# Side-chain changes in a minibinder against ribose 5-phosphate isomerase B

The starting design was a 77-residue minibinder modelled against a bacterial ribose 5-phosphate isomerase B. Structures and effects on binding were all computed, and nothing was measured in the laboratory.

Target sequence: MIVALACDHAGFYYKESIRKALLERGVSVQDFGAHSEEPVDYPDIVRPAAEAVARNDCQRGIIVGGSGNEAIVANRIRGIRCAVVWNLRTAELSMAHGNCNMIAIGQRMMTETDALAIVDHWLAATFAGGRHQRRIDKIDV

Starting binder sequence: GSSSSEEKEAKEERRGDLLIEAVYLNGKLFAVYVFNRKTNFAAAIRAKKDSSSYFSPDDFERILEEAIRELEEVEKQ

Here is the predicted structure of the unmutated complex.
């Protein structure tokens, strides 16, 4: 499994911590940036990462911004289901009910420990299928 | 200061397109992270978290070679 990472300047430090945590778990990473705290326009980074997930070059993706609004860009890409997540429950349900192949988190909305726990819960969750699949099938129609 | 429990030091270097970070805990090599700026792939070789599993500082080049091999495998997909 390869995870795509993307952040803007506001999410840089948590994205760096997430990359190290993923590598510790034996998860492969393609890190689309940003690679510093210098201001960037987040669509320039998020779009290539979301496209990689949509093509299945990466199986999942994580966006880190200030608040998570960067999910707007990812969700414009056909085949992406990007959830904004802010606690363990939303992280779990994003996968269990939404089969979300991407999540977006806000560095300014939580602690680094919270962000790492959110990623772990999302990666550990399994899609429930059933009625949730029927609903998901209506998204890209 | 981690004089009571541990000291962490990170040493960074660049070799061509590779950005390399070596993390030392209490003078022992704990992890080597590699990132390829051209392909955007990352890999690492990490010791287990118990201190008896940490690598010698003298092992840096060997562990780096392992990390680069891991990176190359991921890049091939």

The binder's fourth strand paired with a target strand through backbone hydrogen bonds, Asn40 to target Asp31 and Ala42 to target Val29. Its sheet also covered the target helix bearing Arg19, Lys20, Leu23 and Glu24, while binder Val74 rested against target Ser28. Each variant was made from, and compared with, the best design so far, called the template.

## 1. E21W/R46Y

Binder Glu21, on the second strand, formed a salt bridge with target Lys20, and Arg46, on the fourth, formed one with target Glu24. With both replaced by aromatics, the modelled interaction became much weaker. No reliable pose emerged. Lost charge pairing or added bulk could have been responsible, and neither change could be blamed alone.

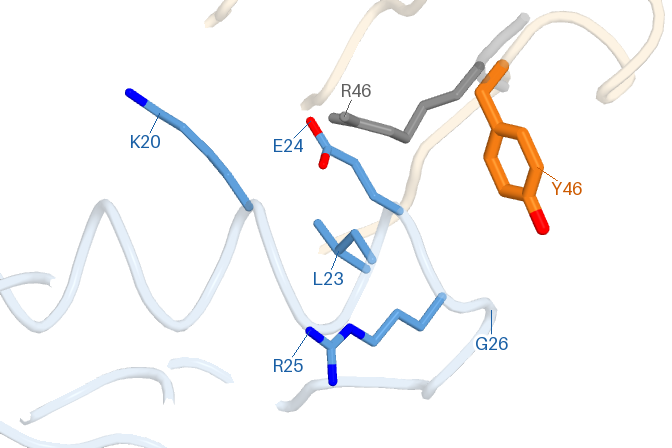
R46Y near target Lys20, Leu23, Glu24, Arg25 and Gly26, with the old side chain gray, the new one orange and target residues blue. Dashes in these pictures mark polar contacts in a single prediction; the description keeps to bonds found in a majority of the models.

## 2. A47S

Binder Ala47 sat in a loop without lasting target contact. Serine left the modelled interaction essentially unchanged and was not kept. It made no stable contact either, so its hydroxyl presumably had no partner on the target.

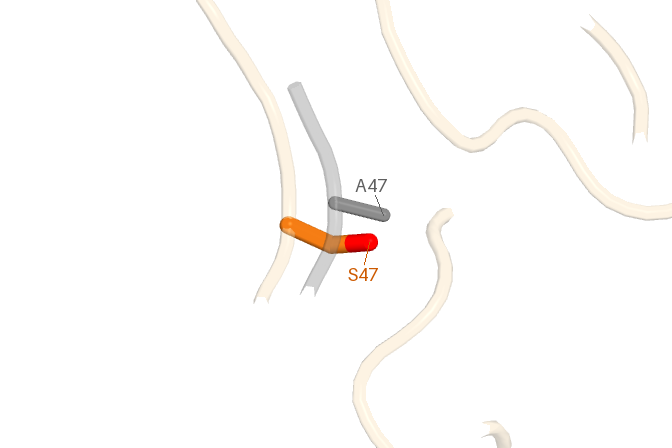
A47S, with no target residue near enough to draw.

## 3. R46F

Binder Arg46, which lay against target Glu24 and paired with its charge, was now changed alone. The modelled interaction grew much stronger, and this variant became the template. Phe46 rested on both Leu23 and Glu24 of the target. The ring's fit over the leucine and the glutamate's methylenes was probably worth more than the salt bridge.

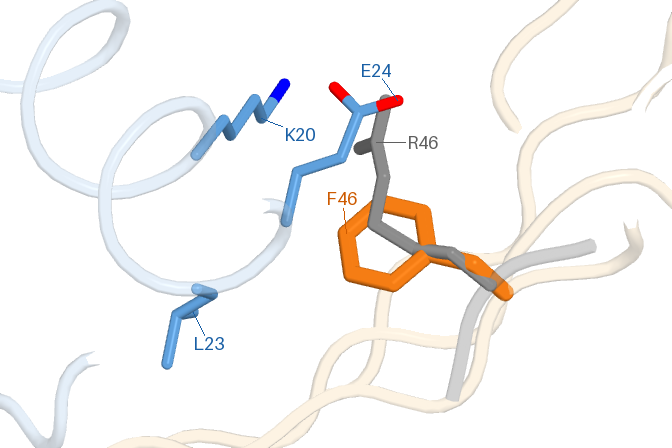
R46F beside target Lys20, Leu23 and Glu24.

## 4. A42E

Binder Ala42 touched target Arg19 and Leu23 and bonded to the Val29 backbone. Glutamate made the modelled interaction far weaker. It retained those contacts and added a salt bridge to Arg19, but came close to the like charge of target Asp31, with which binder Phe35 lost contact. Repulsion and crowding likely outweighed the new pairing.

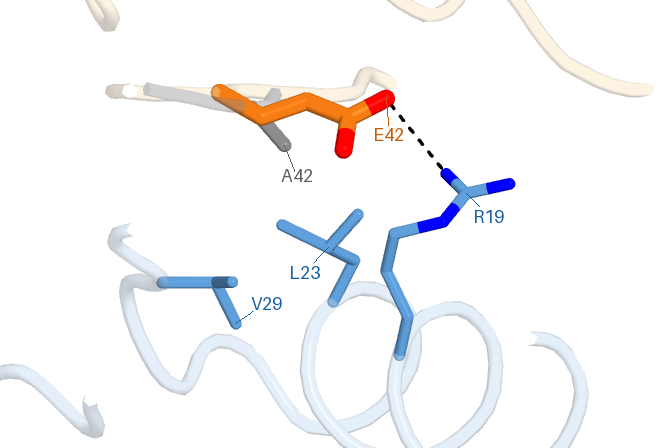
A42E among target Arg19, Leu23 and Val29.

## 5. N40H

Binder Asn40 lay against target Asp31, their backbones hydrogen-bonded. A much weaker modelled interaction followed the change to histidine. His40 preserved both contacts and even added a hydrogen bond to the Asp31 backbone, so the contacts did not explain the loss.

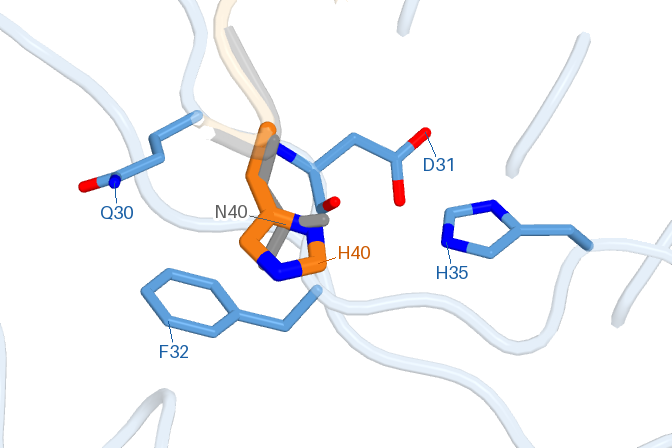
N40H with target Gln30, Asp31, Phe32 and His35.

## 6. Y33L/K49R

Binder Tyr33, on the third strand, covered target Lys20 and Leu23. Loop residue Lys49 had paired with target Glu24 in the starting design but had no persistent contact in the template. Together the changes strengthened the modelled interaction, and both were carried forward. Leu33 touched only Lys20, while Arg49 formed a salt bridge with Glu24. Restored charge pairing plausibly helped, though the two contributions were not separated.

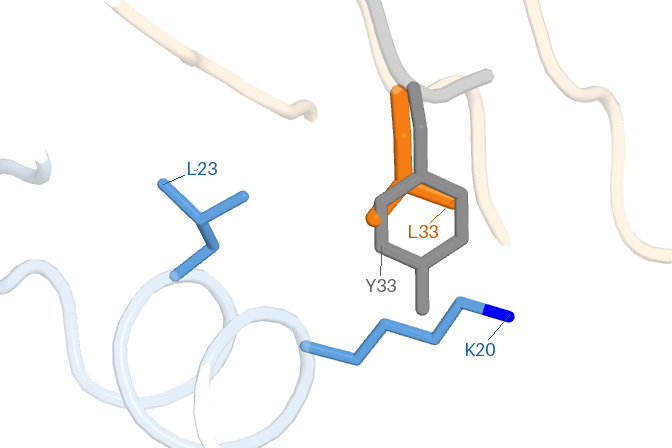
Y33L next to target Lys20 and Leu23.

## 7. N40G

This variant removed the side chain of binder Asn40, which rested on target Asp31. The modelled interaction weakened. Gly40 kept the backbone bond but no longer packed against Asp31, while binder Phe35 gained contact with target Arg19. The lost packing and glycine's flexibility may have loosened the strand pairing.

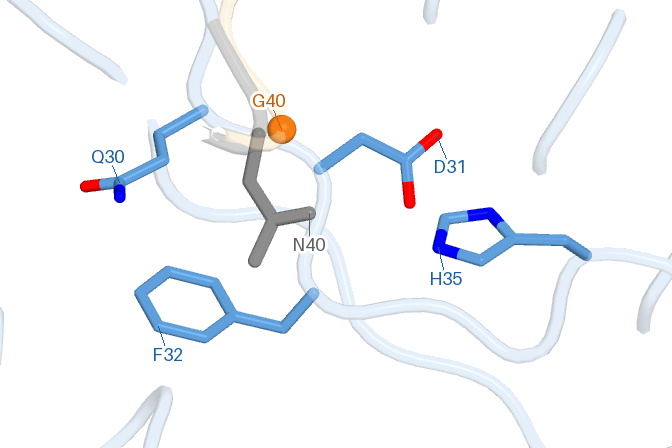
N40G with target Gln30, Asp31, Phe32 and His35.

## 8. K8R

Binder Lys8, on the first strand, had no regular partner on the target. With arginine, the modelled interaction stayed about level, and the template was retained. Arg8 approached the like charge of target Lys20, apparently at little cost.

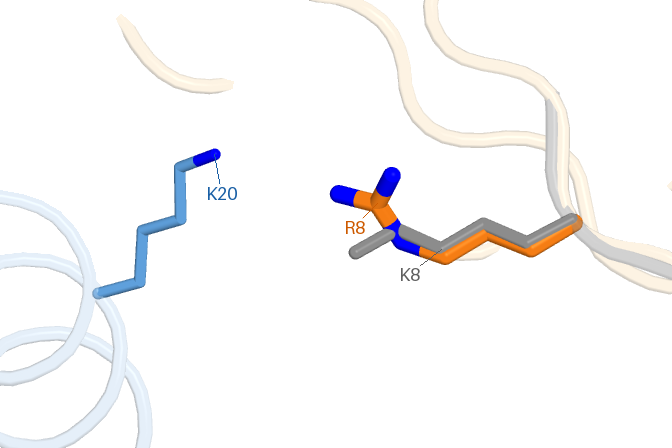
K8R near target Lys20.

## 9. R49M

Binder Arg49 held a salt bridge with target Glu24. Substituting methionine gave a weaker modelled interaction. Met49 only grazed Glu24, suggesting that the positive charge mattered here and that length alone could not replace it.

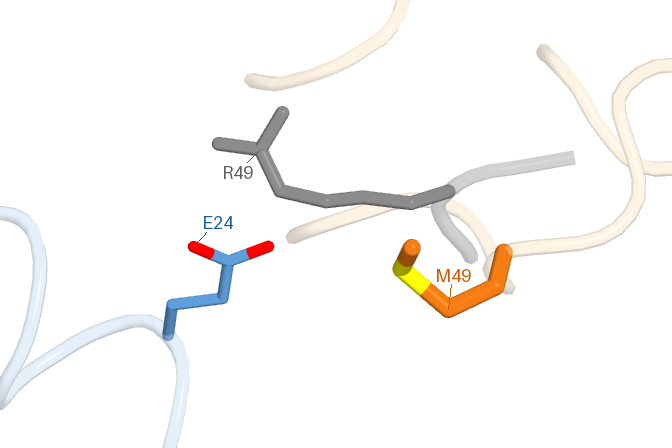
R49M beside target Glu24.

## 10. N40Y/F41T

Binder Asn40 paired with target Asp31, and neighbouring Phe41 lay on target Ile2 and Gln30. The modelled interaction was far weaker for the double change. The binder had no dependable placement. Extra bulk at position 40, a missing ring at 41, or both might have disturbed the paired strand.

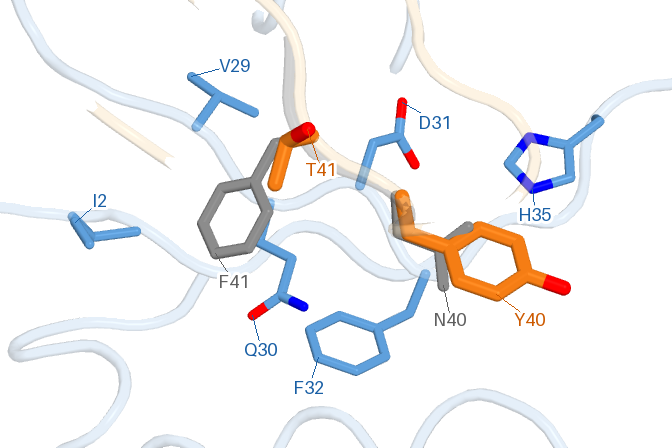
N40Y/F41T overlaid on the earlier design's pose, with target Ile2, Val29, Gln30, Asp31, Phe32 and His35.

## 11. F35N

Binder Phe35, on the third strand, lay against target Asp31 and His35. Asparagine weakened the modelled interaction. It scarcely reached either residue, probably because it offered less surface than the ring. Elsewhere, binder Glu21 gained a salt bridge with target Arg19, and binder Val74 lost contact with target Ser28.

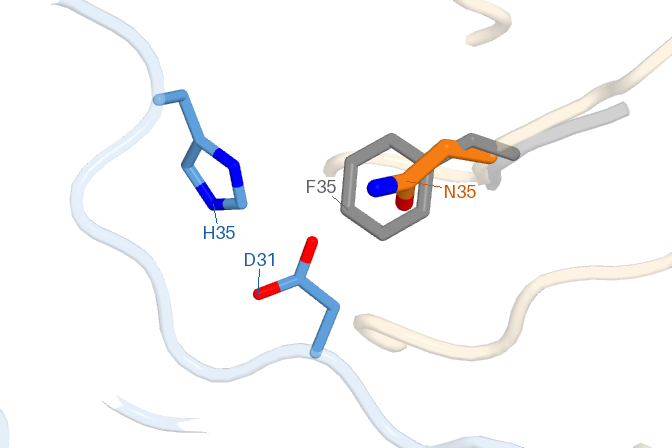
F35N facing target Asp31 and His35.

## 12. F41T

Binder Phe41, which covered target Ile2 and Gln30, was replaced alone. The result was a much weaker modelled interaction. No trustworthy pose was found, so this change sufficed to produce the kind of loss seen in variant 10. Threonine was presumably too small and polar to substitute for the ring.

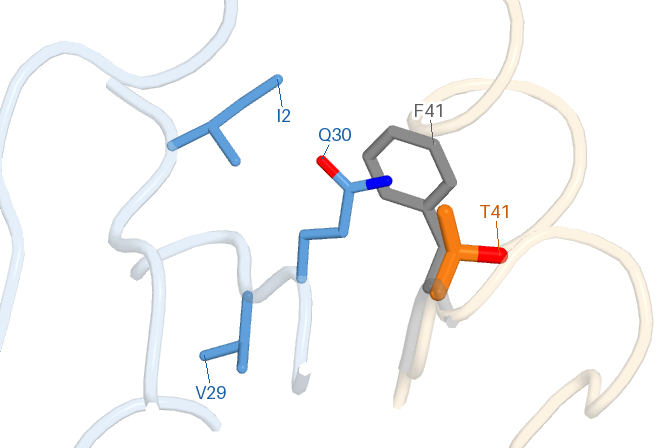
F41T overlaid on the earlier design's pose, with target Ile2, Val29 and Gln30.

## 13. T39V

Binder Thr39, in the loop before the fourth strand, made a backbone hydrogen bond to target Gln30. With similarly sized valine, the modelled interaction became far weaker. That bond survived, leaving the result unexplained by target contacts. The threonine hydroxyl may have supported the loop's shape.

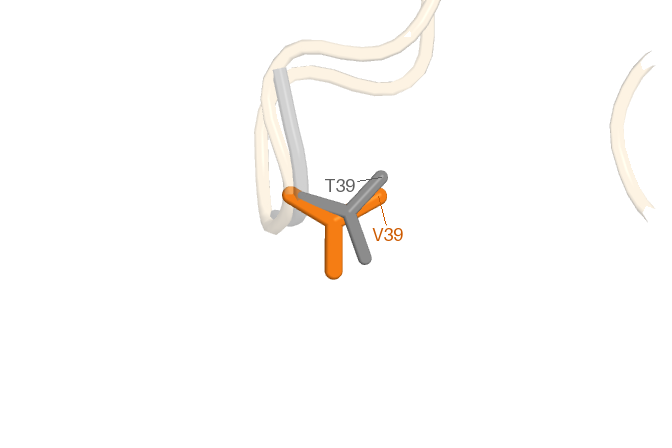
T39V, with no target residue close enough to show.

## 14. F46M

Binder Phe46 rested on target Leu23 and Glu24. Methionine left the modelled interaction much weaker, and the binder lacked a well-defined pose. Nonpolar character alone was evidently insufficient, perhaps because a flexible chain defined the contact less well than a rigid ring.

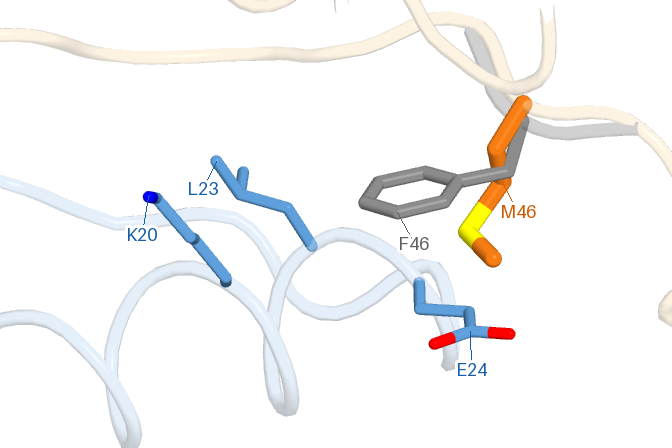
F46M overlaid on the earlier design's pose, with target Lys20, Leu23 and Glu24.

## 15. A42P

Binder Ala42 joined the Val29 backbone of the target and touched its Arg19 and Leu23. Proline sharply weakened the modelled interaction. No convincing pose remained. Proline lacks an amide hydrogen and constrains the backbone, so it likely disrupted strand pairing.

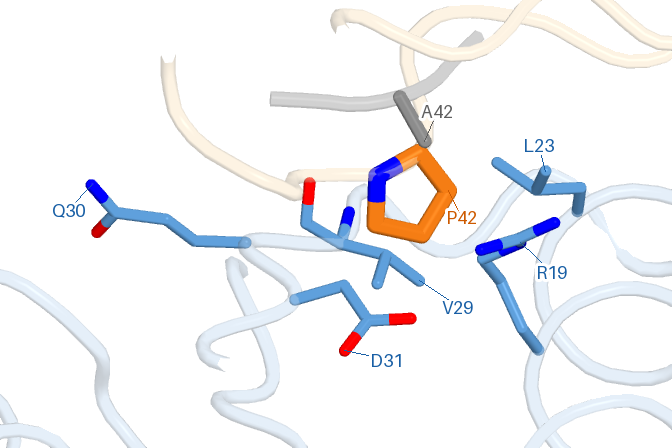
A42P overlaid on the earlier design's pose, with target Arg19, Leu23, Val29, Gln30 and Asp31.

## 16. F46P

Binder Phe46, lying over target Leu23 and Glu24, was changed to proline. The modelled interaction became stronger, and the change was kept. Pro46 touched target Glu24 and Gly26. Binder Lys8 and Glu12 gained salt bridges with target Glu24 and Lys20, respectively, and binder Glu21 now packed against Lys20. Binder Phe35 left target His35, Thr39 lost its bond to target Gln30, and Asn40 stopped packing on target Asp31. The compact, rigid ring may have let the sheet settle differently against the helix.

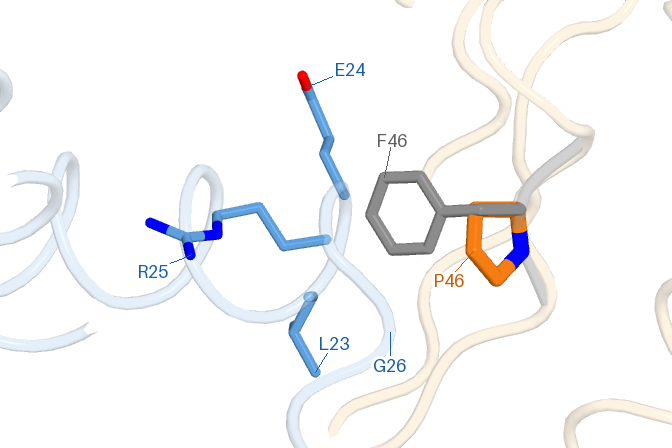
F46P with the old binder overlaid on the new pose, beside target Leu23, Glu24, Arg25 and Gly26.

## The final design

The best design was variant 16, carrying Y33L/R46P/K49R relative to the start. Its modelled interaction was much stronger than the starting design's, and its interface was predicted with confidence.

Final binder sequence: GSSSSEEKEAKEERRGDLLIEAVYLNGKLFAVLVFNRKTNFAAAIPAKRDSSSYFSPDDFERILEEAIRELEEVEKQ

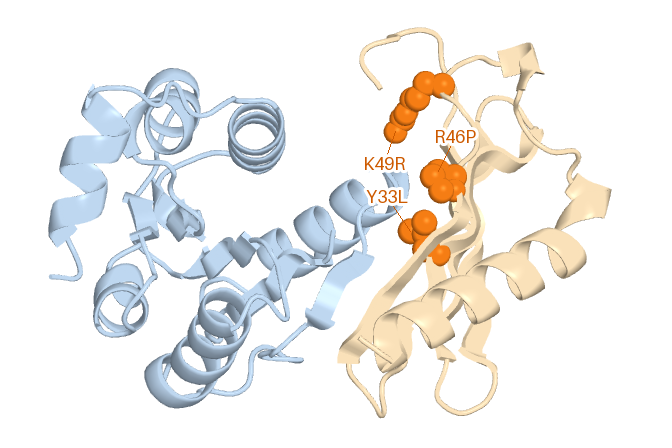
The final complex, with the target pale blue, the binder pale orange and side chains differing from the start as orange spheres.

## What the predictions favored

The predictions favored a binder strand paired with target Val29 and Asp31. Along it, they preferred asparagine at binder position 40, phenylalanine at 41 against target Gln30, and small alanine at 42 against target Leu23. Binder Thr39 and the ring of Phe35, finally lying on target Arg19 and Asp31, were also preferred to their replacements.

Over the target helix, the models favored nonpolar cover with complementary charges around it. Binder Leu33 and Ala44 lay on target Leu23, and position 46 did best with proline, followed by phenylalanine. Binder Arg49 and Lys8 paired with target Glu24, and Glu12 and Glu21 with target Lys20, although among these charges only Arg49 was removed in isolation.

The changes to avoid, by these predictions, were glutamate or proline at 42, histidine or glycine at 40, small polar residues at 35 or 41, valine at 39, and methionine at 46 or 49. An added salt bridge or hydrogen bond did not by itself ensure a stronger modelled interaction.